User: A glutamate near the N-terminus of my target, a GNAT family acetyltransferase from Bacillota, sits against a pair of arginines from my nanobody. I'd like to understand the site around it.

Target sequence: MIEIRYVKAEDKEFWYSLDKHLPEREFVNKISNKRGYILLDNNKPIGLLRYNLFWDNTPFCTMLYIDCNYHRKGYGKKLMEMFLIKGI

Starting nanobody: QVQLVESGGGLVQPGGSLRLSCAASGSISIVYLSGWYRQAPGKQRELVAHIYRSGRTNYADSVKGRFTISRDNAKNTVYLQMNSLKPEDTAVYYCNERYFEIVGDRIRFNPGFESWGQGTQVTVSS

Structure prediction before any mutation:
Amino acid sequence: MIEIRYVKAEDKEFWYSLDKHLPEREFVNKISNKRGYILLDNNKPIGLLRYNLFWDNTPFCTMLYIDCNYHRKGYGKKLMEMFLIKGI
Amino acid sequence: QVQLVESGGGLVQPGGSLRLSCAASGSISIVYLSGWYRQAPGKQRELVAHIYRSGRTNYADSVKGRFTISRDNAKNTVYLQMNSLKPEDTAVYYCNERYFEIVGDRIRFNPGFESWGQGTQVTVSS
Repeated sequence: MIEIRYVKAEDKEFWYSLDKHLPEREFVNKISNKRGYILLDNNKPIGLLRYNLFWDNTPFCTMLYIDCNYHRKGYGKKLMEMFLIKGI
Repeated sequence: QVQLVESGGGLVQPGGSLRLSCAASGSISIVYLSGWYRQAPGKQRELVAHIYRSGRTNYADSVKGRFTISRDNAKNTVYLQMNSLKPEDTAVYYCNERYFEIVGDRIRFNPGFESWGQGTQVTVSS
């Protein structure tokens, strides 16, 4: 069962297991501004997406990571599709 | 649940035009994708066009440049404008909508969470 939600502070260990270079201040900003997503498979975090706003109004995906054990299953594409729905 | 009603099919000469409509009614659902499919006798149902909630569109190669999908959110209606019709466009055309399920703070992907119309016949013949 595939789900997405906004990233929460409790996701910090999982987030940094995949996205090692995000400054901690920006991780906090992604939480508060709802610009980070967690992809879940049966409640297990398996991926993430984060974005910025270009020109204060244009979402631009800056990072998408999927756990290597879940590659080649179309989850990256699904996360992008779900991201576009949430942004709308 | 959501009910989809197609209209606008019929008989038309090659080179002609038709406009299909798909009106949605019933319970509230989060539509992320609307589309048109077609099925000719003895063939598998195939995608004609998709429109995402964002307005992004996708077309089958066989209809690109001739067909236009659009959505009127005020009327909960999806359209397929079909121009330069050919005999190979003859099929039953089906409307499809796909929904996300919202559960608390999560959006759940369920590929079976969709609705289909009953179909409308399009016949392109001289």

Advisor: That is target E3, with numbering running sequentially along each chain, the nanobody included. The binder's CDR3 lies along that strand, with backbone hydrogen bonds from I107 to target I4 and from F109 to target I2. Binder Y32, R53 and F100 rest on a nearby helix at I85. All structures and binding effects here are computed estimates, and none has been tested by experiment.

User: Binder R108 forms a salt bridge with target E3 and lies against M1. What does R108Y do?

Advisor: Predicted binding is much weaker, and the variant has no reliable pose. Tyrosine offers packing surface but no positive charge, so losing the salt bridge is a likely cause.

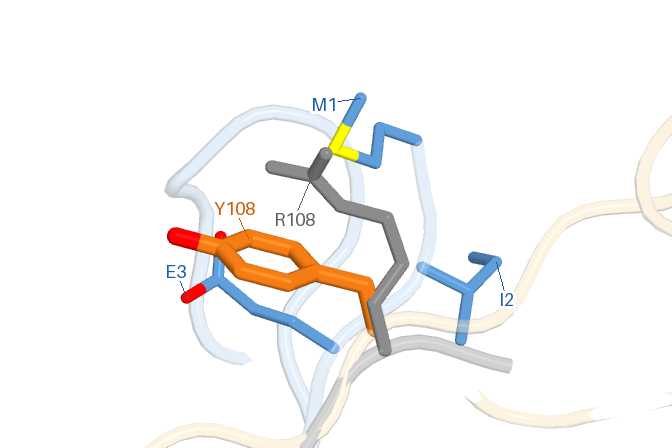
R108Y beside target M1, I2 and E3, with the old side chain gray, the new one orange and target residues blue. These views use one predicted model apiece and draw its polar contacts as dashes; the text goes by what most predictions agree on, which may be fewer bonds.

User: Binder R106 also pairs with target E3, touches L40, hydrogen-bonds to N43 and sits near the like-charged R5. How about R106Q?

Advisor: The calculation strongly disfavors it and cannot place the binder with confidence. Glutamine would ease any repulsion from R5, but it is shorter and neutral, and giving up the E3 pairing probably costs more.

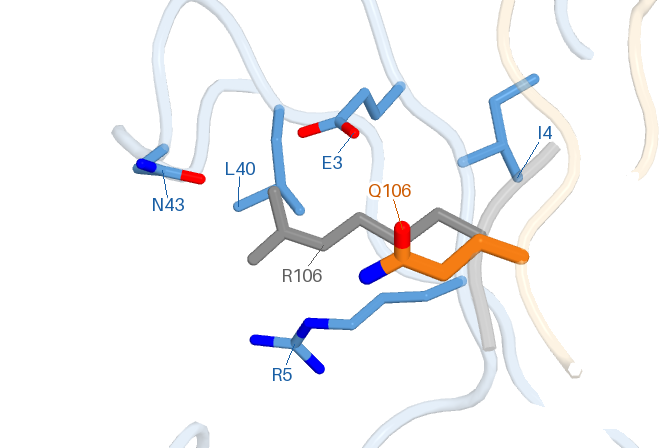
R106Q with target E3, I4, R5, L40 and N43.

User: N110, further along CDR3, has no consistent contact with the target. And N110S?

Advisor: Predicted binding is essentially unchanged. Serine makes no lasting contact either, so one small polar residue seems as good as the other here. The starting sequence remains the working design.

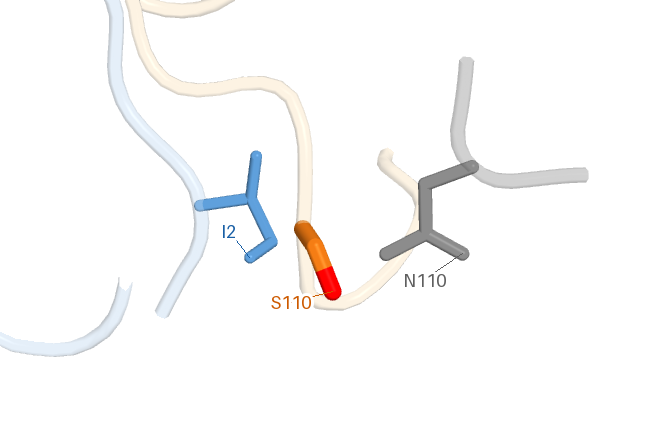
N110S near target I2, with the old binder laid onto the new pose.

User: In CDR1, Y32 rests against target I85. What happens with Y32I?

Advisor: Binding is predicted to be weaker, with no dependable pose. Isoleucine is hydrophobic like the target residue, but it may lack the reach and broad face of the tyrosine ring.

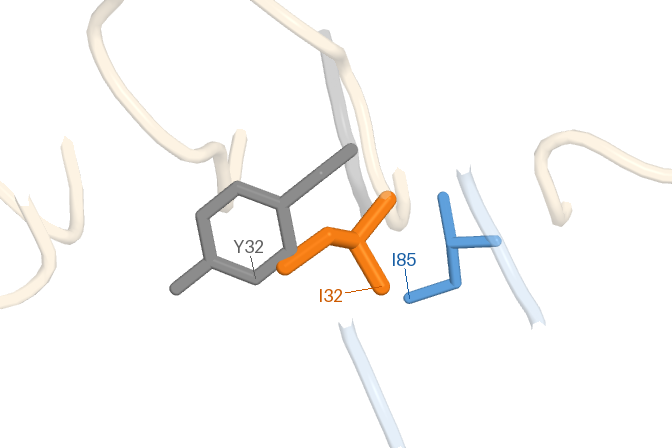
Y32I next to target I85.

User: CDR3's D105 makes a salt bridge with K8 in a target loop. What about D105T?

Advisor: This swap is disfavored by the calculation, and the binder's position becomes uncertain. Threonine can hydrogen-bond, but it has no negative charge to offer the lysine, which plausibly explains the drop.

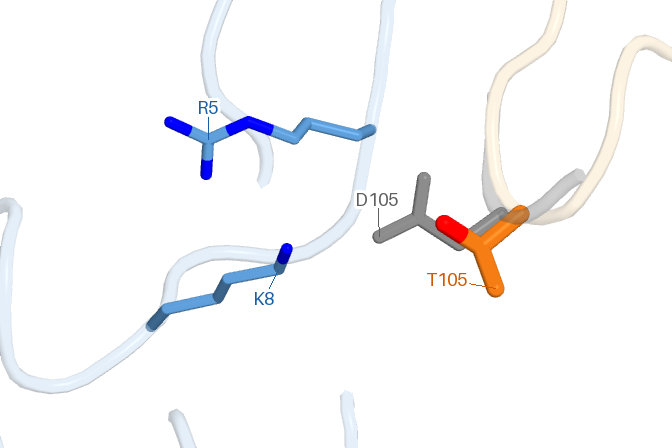
D105T with target R5 and K8.

User: Back to R106, which touches target E3, L40 and N43. How does R106K fare?

Advisor: Predicted binding is weaker, though the loss is smaller than with glutamine. No trustworthy pose emerges. Keeping the charge seems to help, but lysine lacks arginine's flat guanidinium group, which can donate hydrogen bonds in several directions and may be needed to serve both E3 and N43.

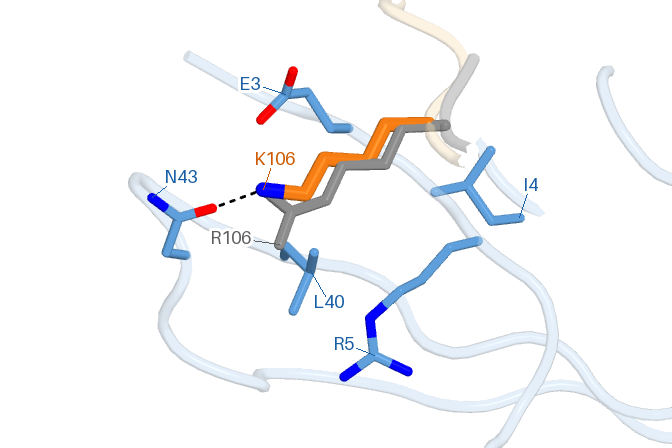
R106K with target E3, I4, R5, L40 and N43.

User: What if Y32, the tyrosine on target I85, is changed by Y32V?

Advisor: The calculation disfavors that and leaves the pose unresolved. Valine and isoleucine are both branched and smaller than tyrosine, so their shared result suggests that hydrophobic character alone is not enough here.

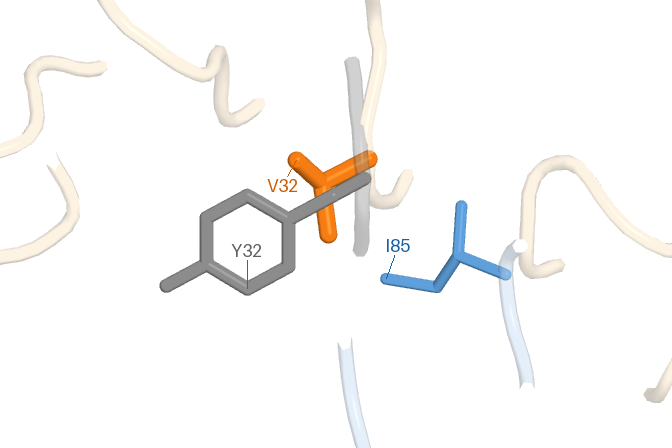
Y32V next to target I85.

User: R108 lies along target M1 and pairs with E3. What is the outcome for R108M?

Advisor: Predicted binding falls sharply, and no convincing complex forms in the model. Methionine resembles the long, flexible stem of arginine without its charged tip, so the tip is probably what matters.

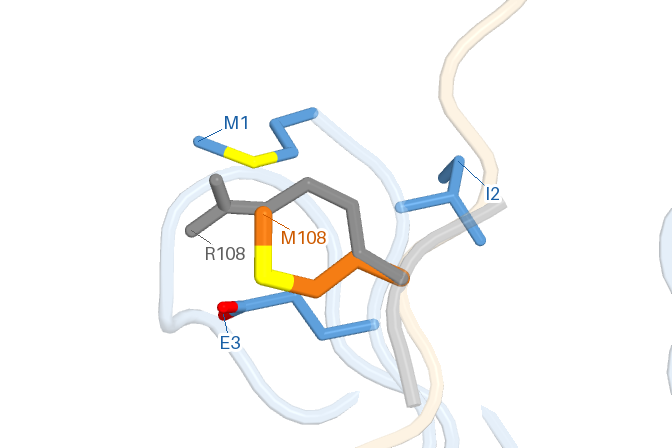
R108M beside target M1, I2 and E3.

User: Binder I107 bonds to target I4 through the backbone, and its side chain meets M82 and K86. What does I107V give?

Advisor: The calculation rates it about level with the working design, so it is not carried forward. Valine keeps the I4 bond and the M82 contact, and touches I88 in place of K86. Both side chains are beta-branched and suit a strand, which may be why the exchange is tolerated.

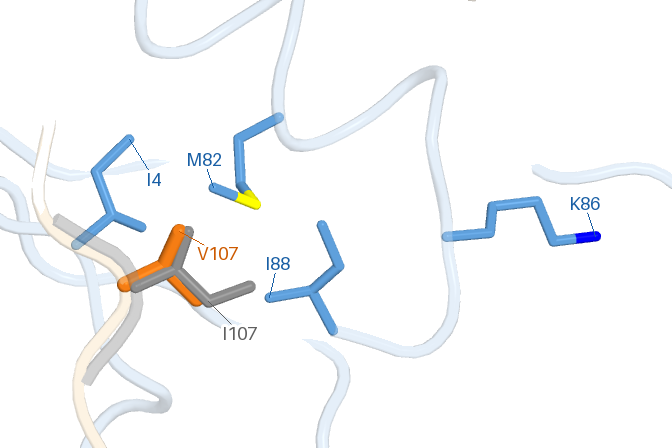
I107V among target I4, M82, K86 and I88.

User: For D105, the partner of target K8, what about D105N?

Advisor: Predicted binding is far weaker, and the pose is too uncertain to read. Asparagine has nearly the shape of aspartate but is neutral, which points to charge as the useful feature.

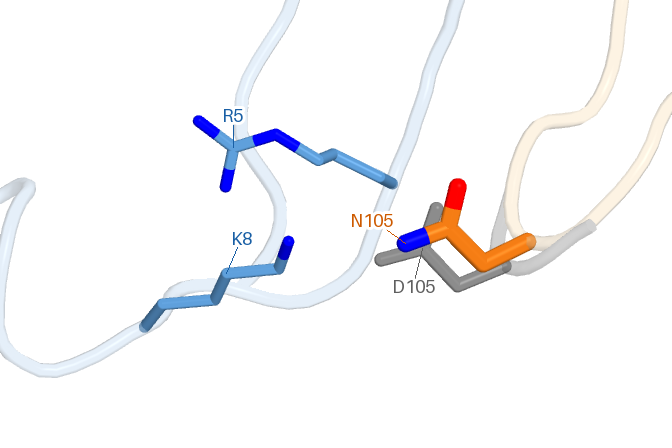
D105N with target R5 and K8.

User: And R108D, at the arginine that meets target M1 and E3?

Advisor: It is heavily disfavored by the calculation, with no reliable placement. Aspartate removes the positive charge and would put a negative one near E3. Neutral replacements also fare very poorly, so repulsion need not be the main cause.

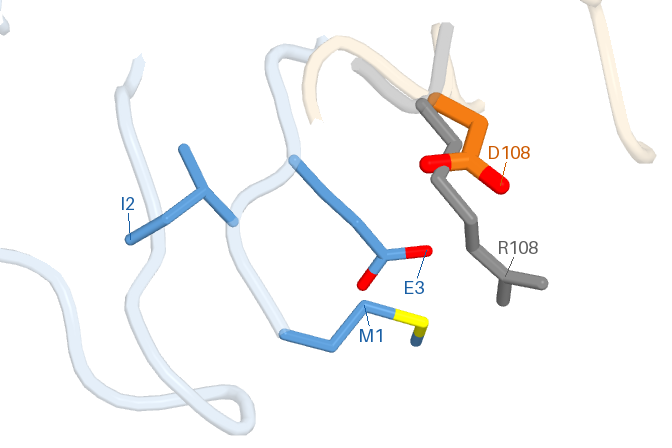
R108D beside target M1, I2 and E3.

User: How does D105M do in place of the aspartate paired with target K8?

Advisor: Much weaker binding is predicted, and the model settles on no clear pose. Like threonine and asparagine, methionine cannot form the salt bridge. Without poses, there are no contacts to explain why threonine costs less than the other two.

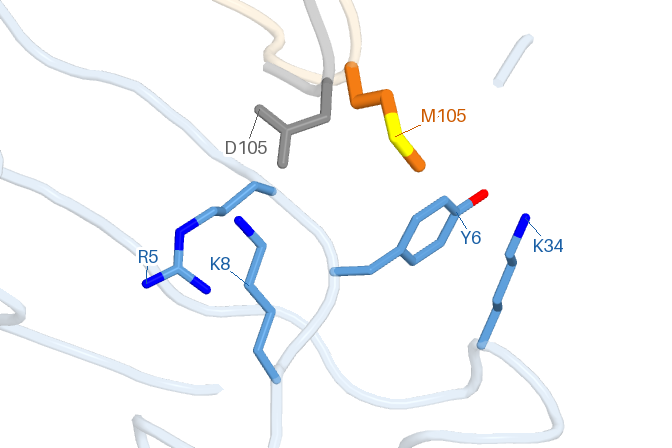
D105M with target R5, Y6, K8 and K34.

User: What about R108I, replacing the side chain on target M1 and E3?

Advisor: The calculation comes out strongly against it and finds no credible pose. Aromatic, flexible, acidic and branched replacements all lose heavily here, and their common feature is the missing positive charge for E3.

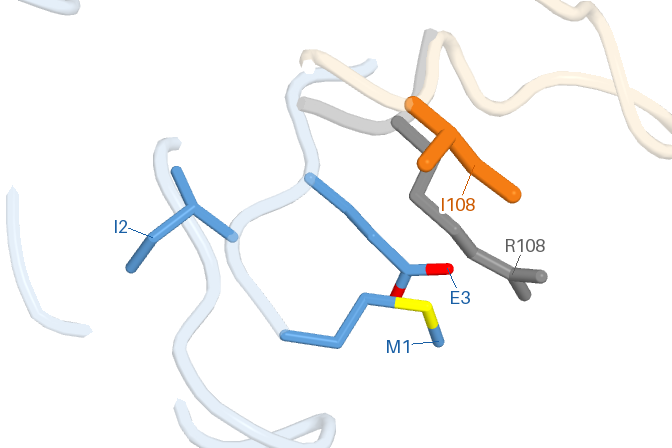
R108I beside target M1, I2 and E3.

User: F100 in CDR3 presses against M82 and I85 on the target helix. What does F100T do?

Advisor: Predicted binding is much stronger, and this variant becomes the working design. Threonine itself has no persistent target contact. The gains appear in CDR2, where Y52 now lies against target E81 and S54 hydrogen-bonds to E81 through both backbone and side chain. Binder I107 loses its contact with K86. A likely reading is that the bulky ring keeps CDR2 from settling onto the helix.

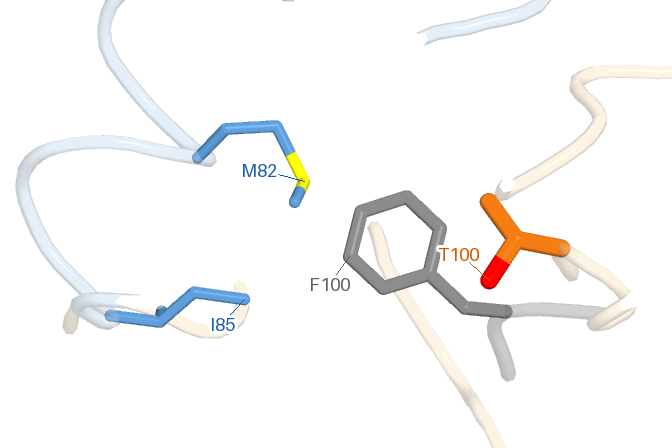
F100T with target M82 and I85.

User: In that design, S54 has those hydrogen bonds to target E81 and also touches L84. What about S54N?

Advisor: The calculation disfavors it by a wide margin. Asparagine still touches L84 and hydrogen-bonds to its backbone, but the bonds to E81 are gone, as is a salt bridge from binder R56 to E81. Binder F109 also shifts from target K78 to M82. The larger side chain probably cannot fit where serine's hydroxyl meets E81, and disturbs the surrounding contacts.

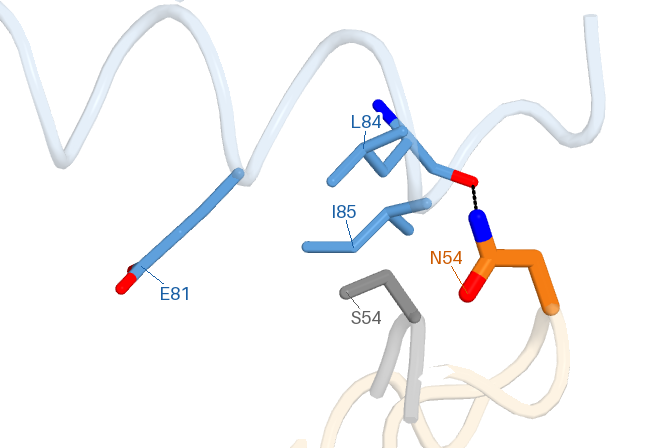
S54N with target E81, L84 and I85.

User: With T100 in place, binder N110 just grazes target M1. How does N110S behave now?

Advisor: Predicted binding is weaker this time, so N110 stays. Serine has no regular contact with the target. Losing the brush with M1 may contribute, though so faint a contact is a thin explanation. A swap that is neutral in one background can carry a cost in another.

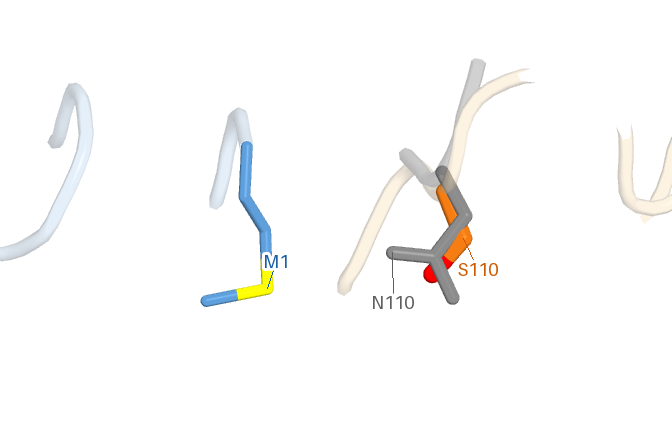
N110S near target M1.

User: R108 still touches target M1 and pairs with E3. What does R108Y do in this background?

Advisor: Binding is again predicted to be far weaker, with no well-defined pose. The added CDR2 contacts apparently cannot make up for the missing salt bridge on the strand.

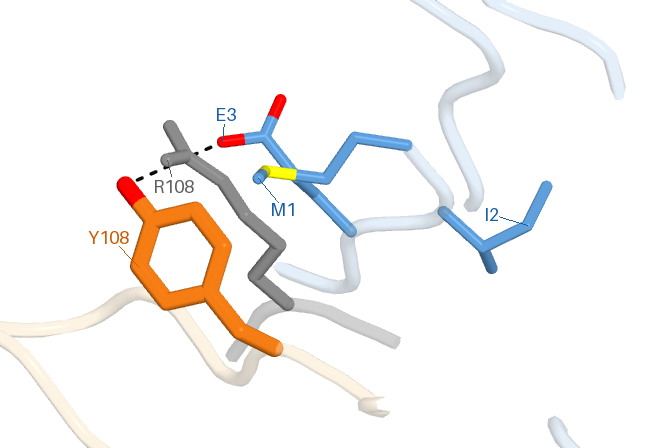
R108Y beside target M1, I2 and E3.

User: I107 now touches target I4 and M82, and keeps its backbone bond to I4. And I107V here?

Advisor: Predicted binding is stronger, so V107 joins T100 in the working design. Valine keeps the backbone bond and M82, gives up the packing against I4 and reaches I88. The smaller side chain may fit better once CDR2 engages the helix. However, valine has the same contacts as in the earlier, neutral variant, so they do not fully explain the gain.

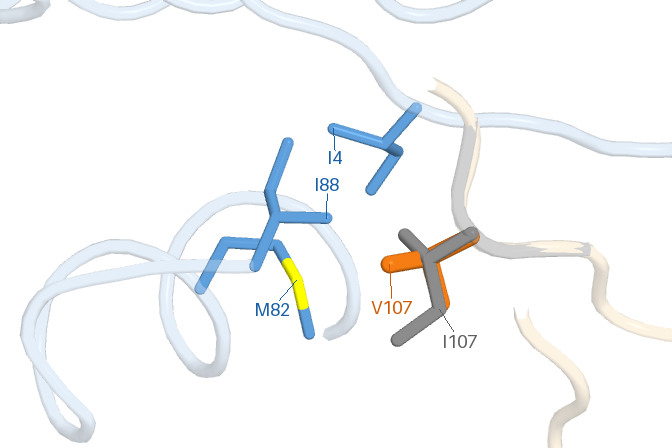
I107V among target I4, M82 and I88.

User: T100 makes no sustained contact with the target. What happens with T100Y?

Advisor: The calculation disfavors it, and threonine stays. Tyrosine only skims target I85, while binder R56 loses its contact with L84. Both phenylalanine and tyrosine do worse than threonine, which suggests that a ring here interferes with how CDR2 sits on the helix.

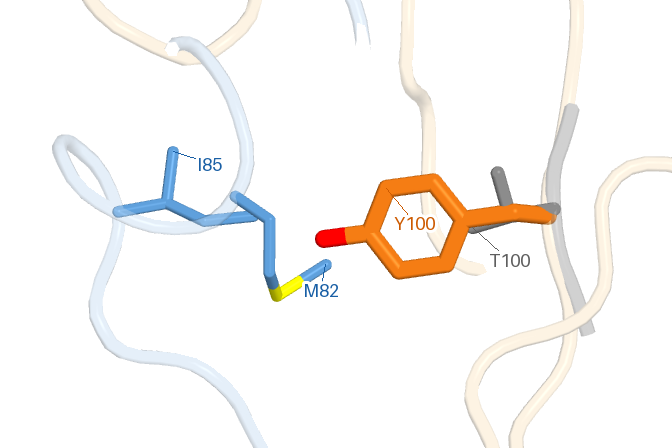
T100Y with target M82 and I85.

User: Which design comes out best overall?

Advisor: The one carrying F100T/I107V. Its predicted binding is much stronger than that of the start, although the modeled interface is only moderately confident.

Final sequence: QVQLVESGGGLVQPGGSLRLSCAASGSISIVYLSGWYRQAPGKQRELVAHIYRSGRTNYADSVKGRFTISRDNAKNTVYLQMNSLKPEDTAVYYCNERYTEIVGDRVRFNPGFESWGQGTQVTVSS

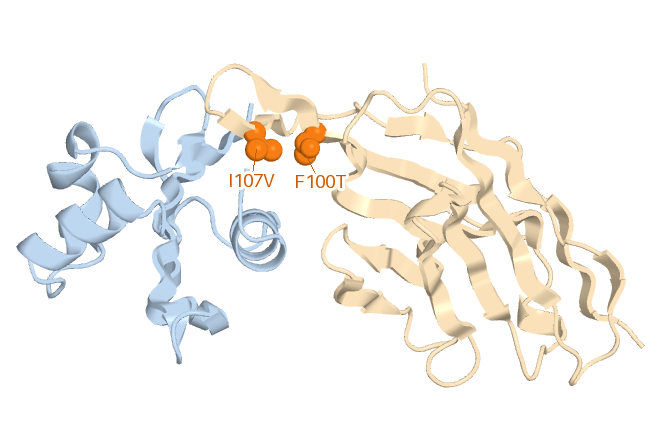
The whole final complex, with the target pale blue, the binder pale orange and the side chains that differ from the start as orange spheres.

User: So what does this target want from a binder?

Advisor: The predictions favor a CDR3 that pairs backbone to backbone with the target's N-terminal strand, flanked by matching charges. That means arginines at binder positions 106 and 108 for target E3, and aspartate at 105 for K8. Neutral replacements are disfavored at all three, and even lysine falls short at 106. Position 107 suits a compact, branched hydrophobic residue against M82 and I88, with valine preferred once T100 is present. Binder F109 lies against I2, I4 and K78, though no variant tests it.

On the helix, the predictions favor a binder that gathers around target E81, with serine at 54 for hydrogen bonds, R56 for a salt bridge, and Y32 and Y52 for packing, while R53 covers I85. Of these, only 32 and 54 are varied, and they argue against smaller aliphatic residues at 32 and asparagine at 54. With T100 present, asparagine is also preferred to serine at 110. At position 100 itself, the predictions favor threonine and avoid aromatic rings, apparently because leaving room there lets CDR2 reach the helix.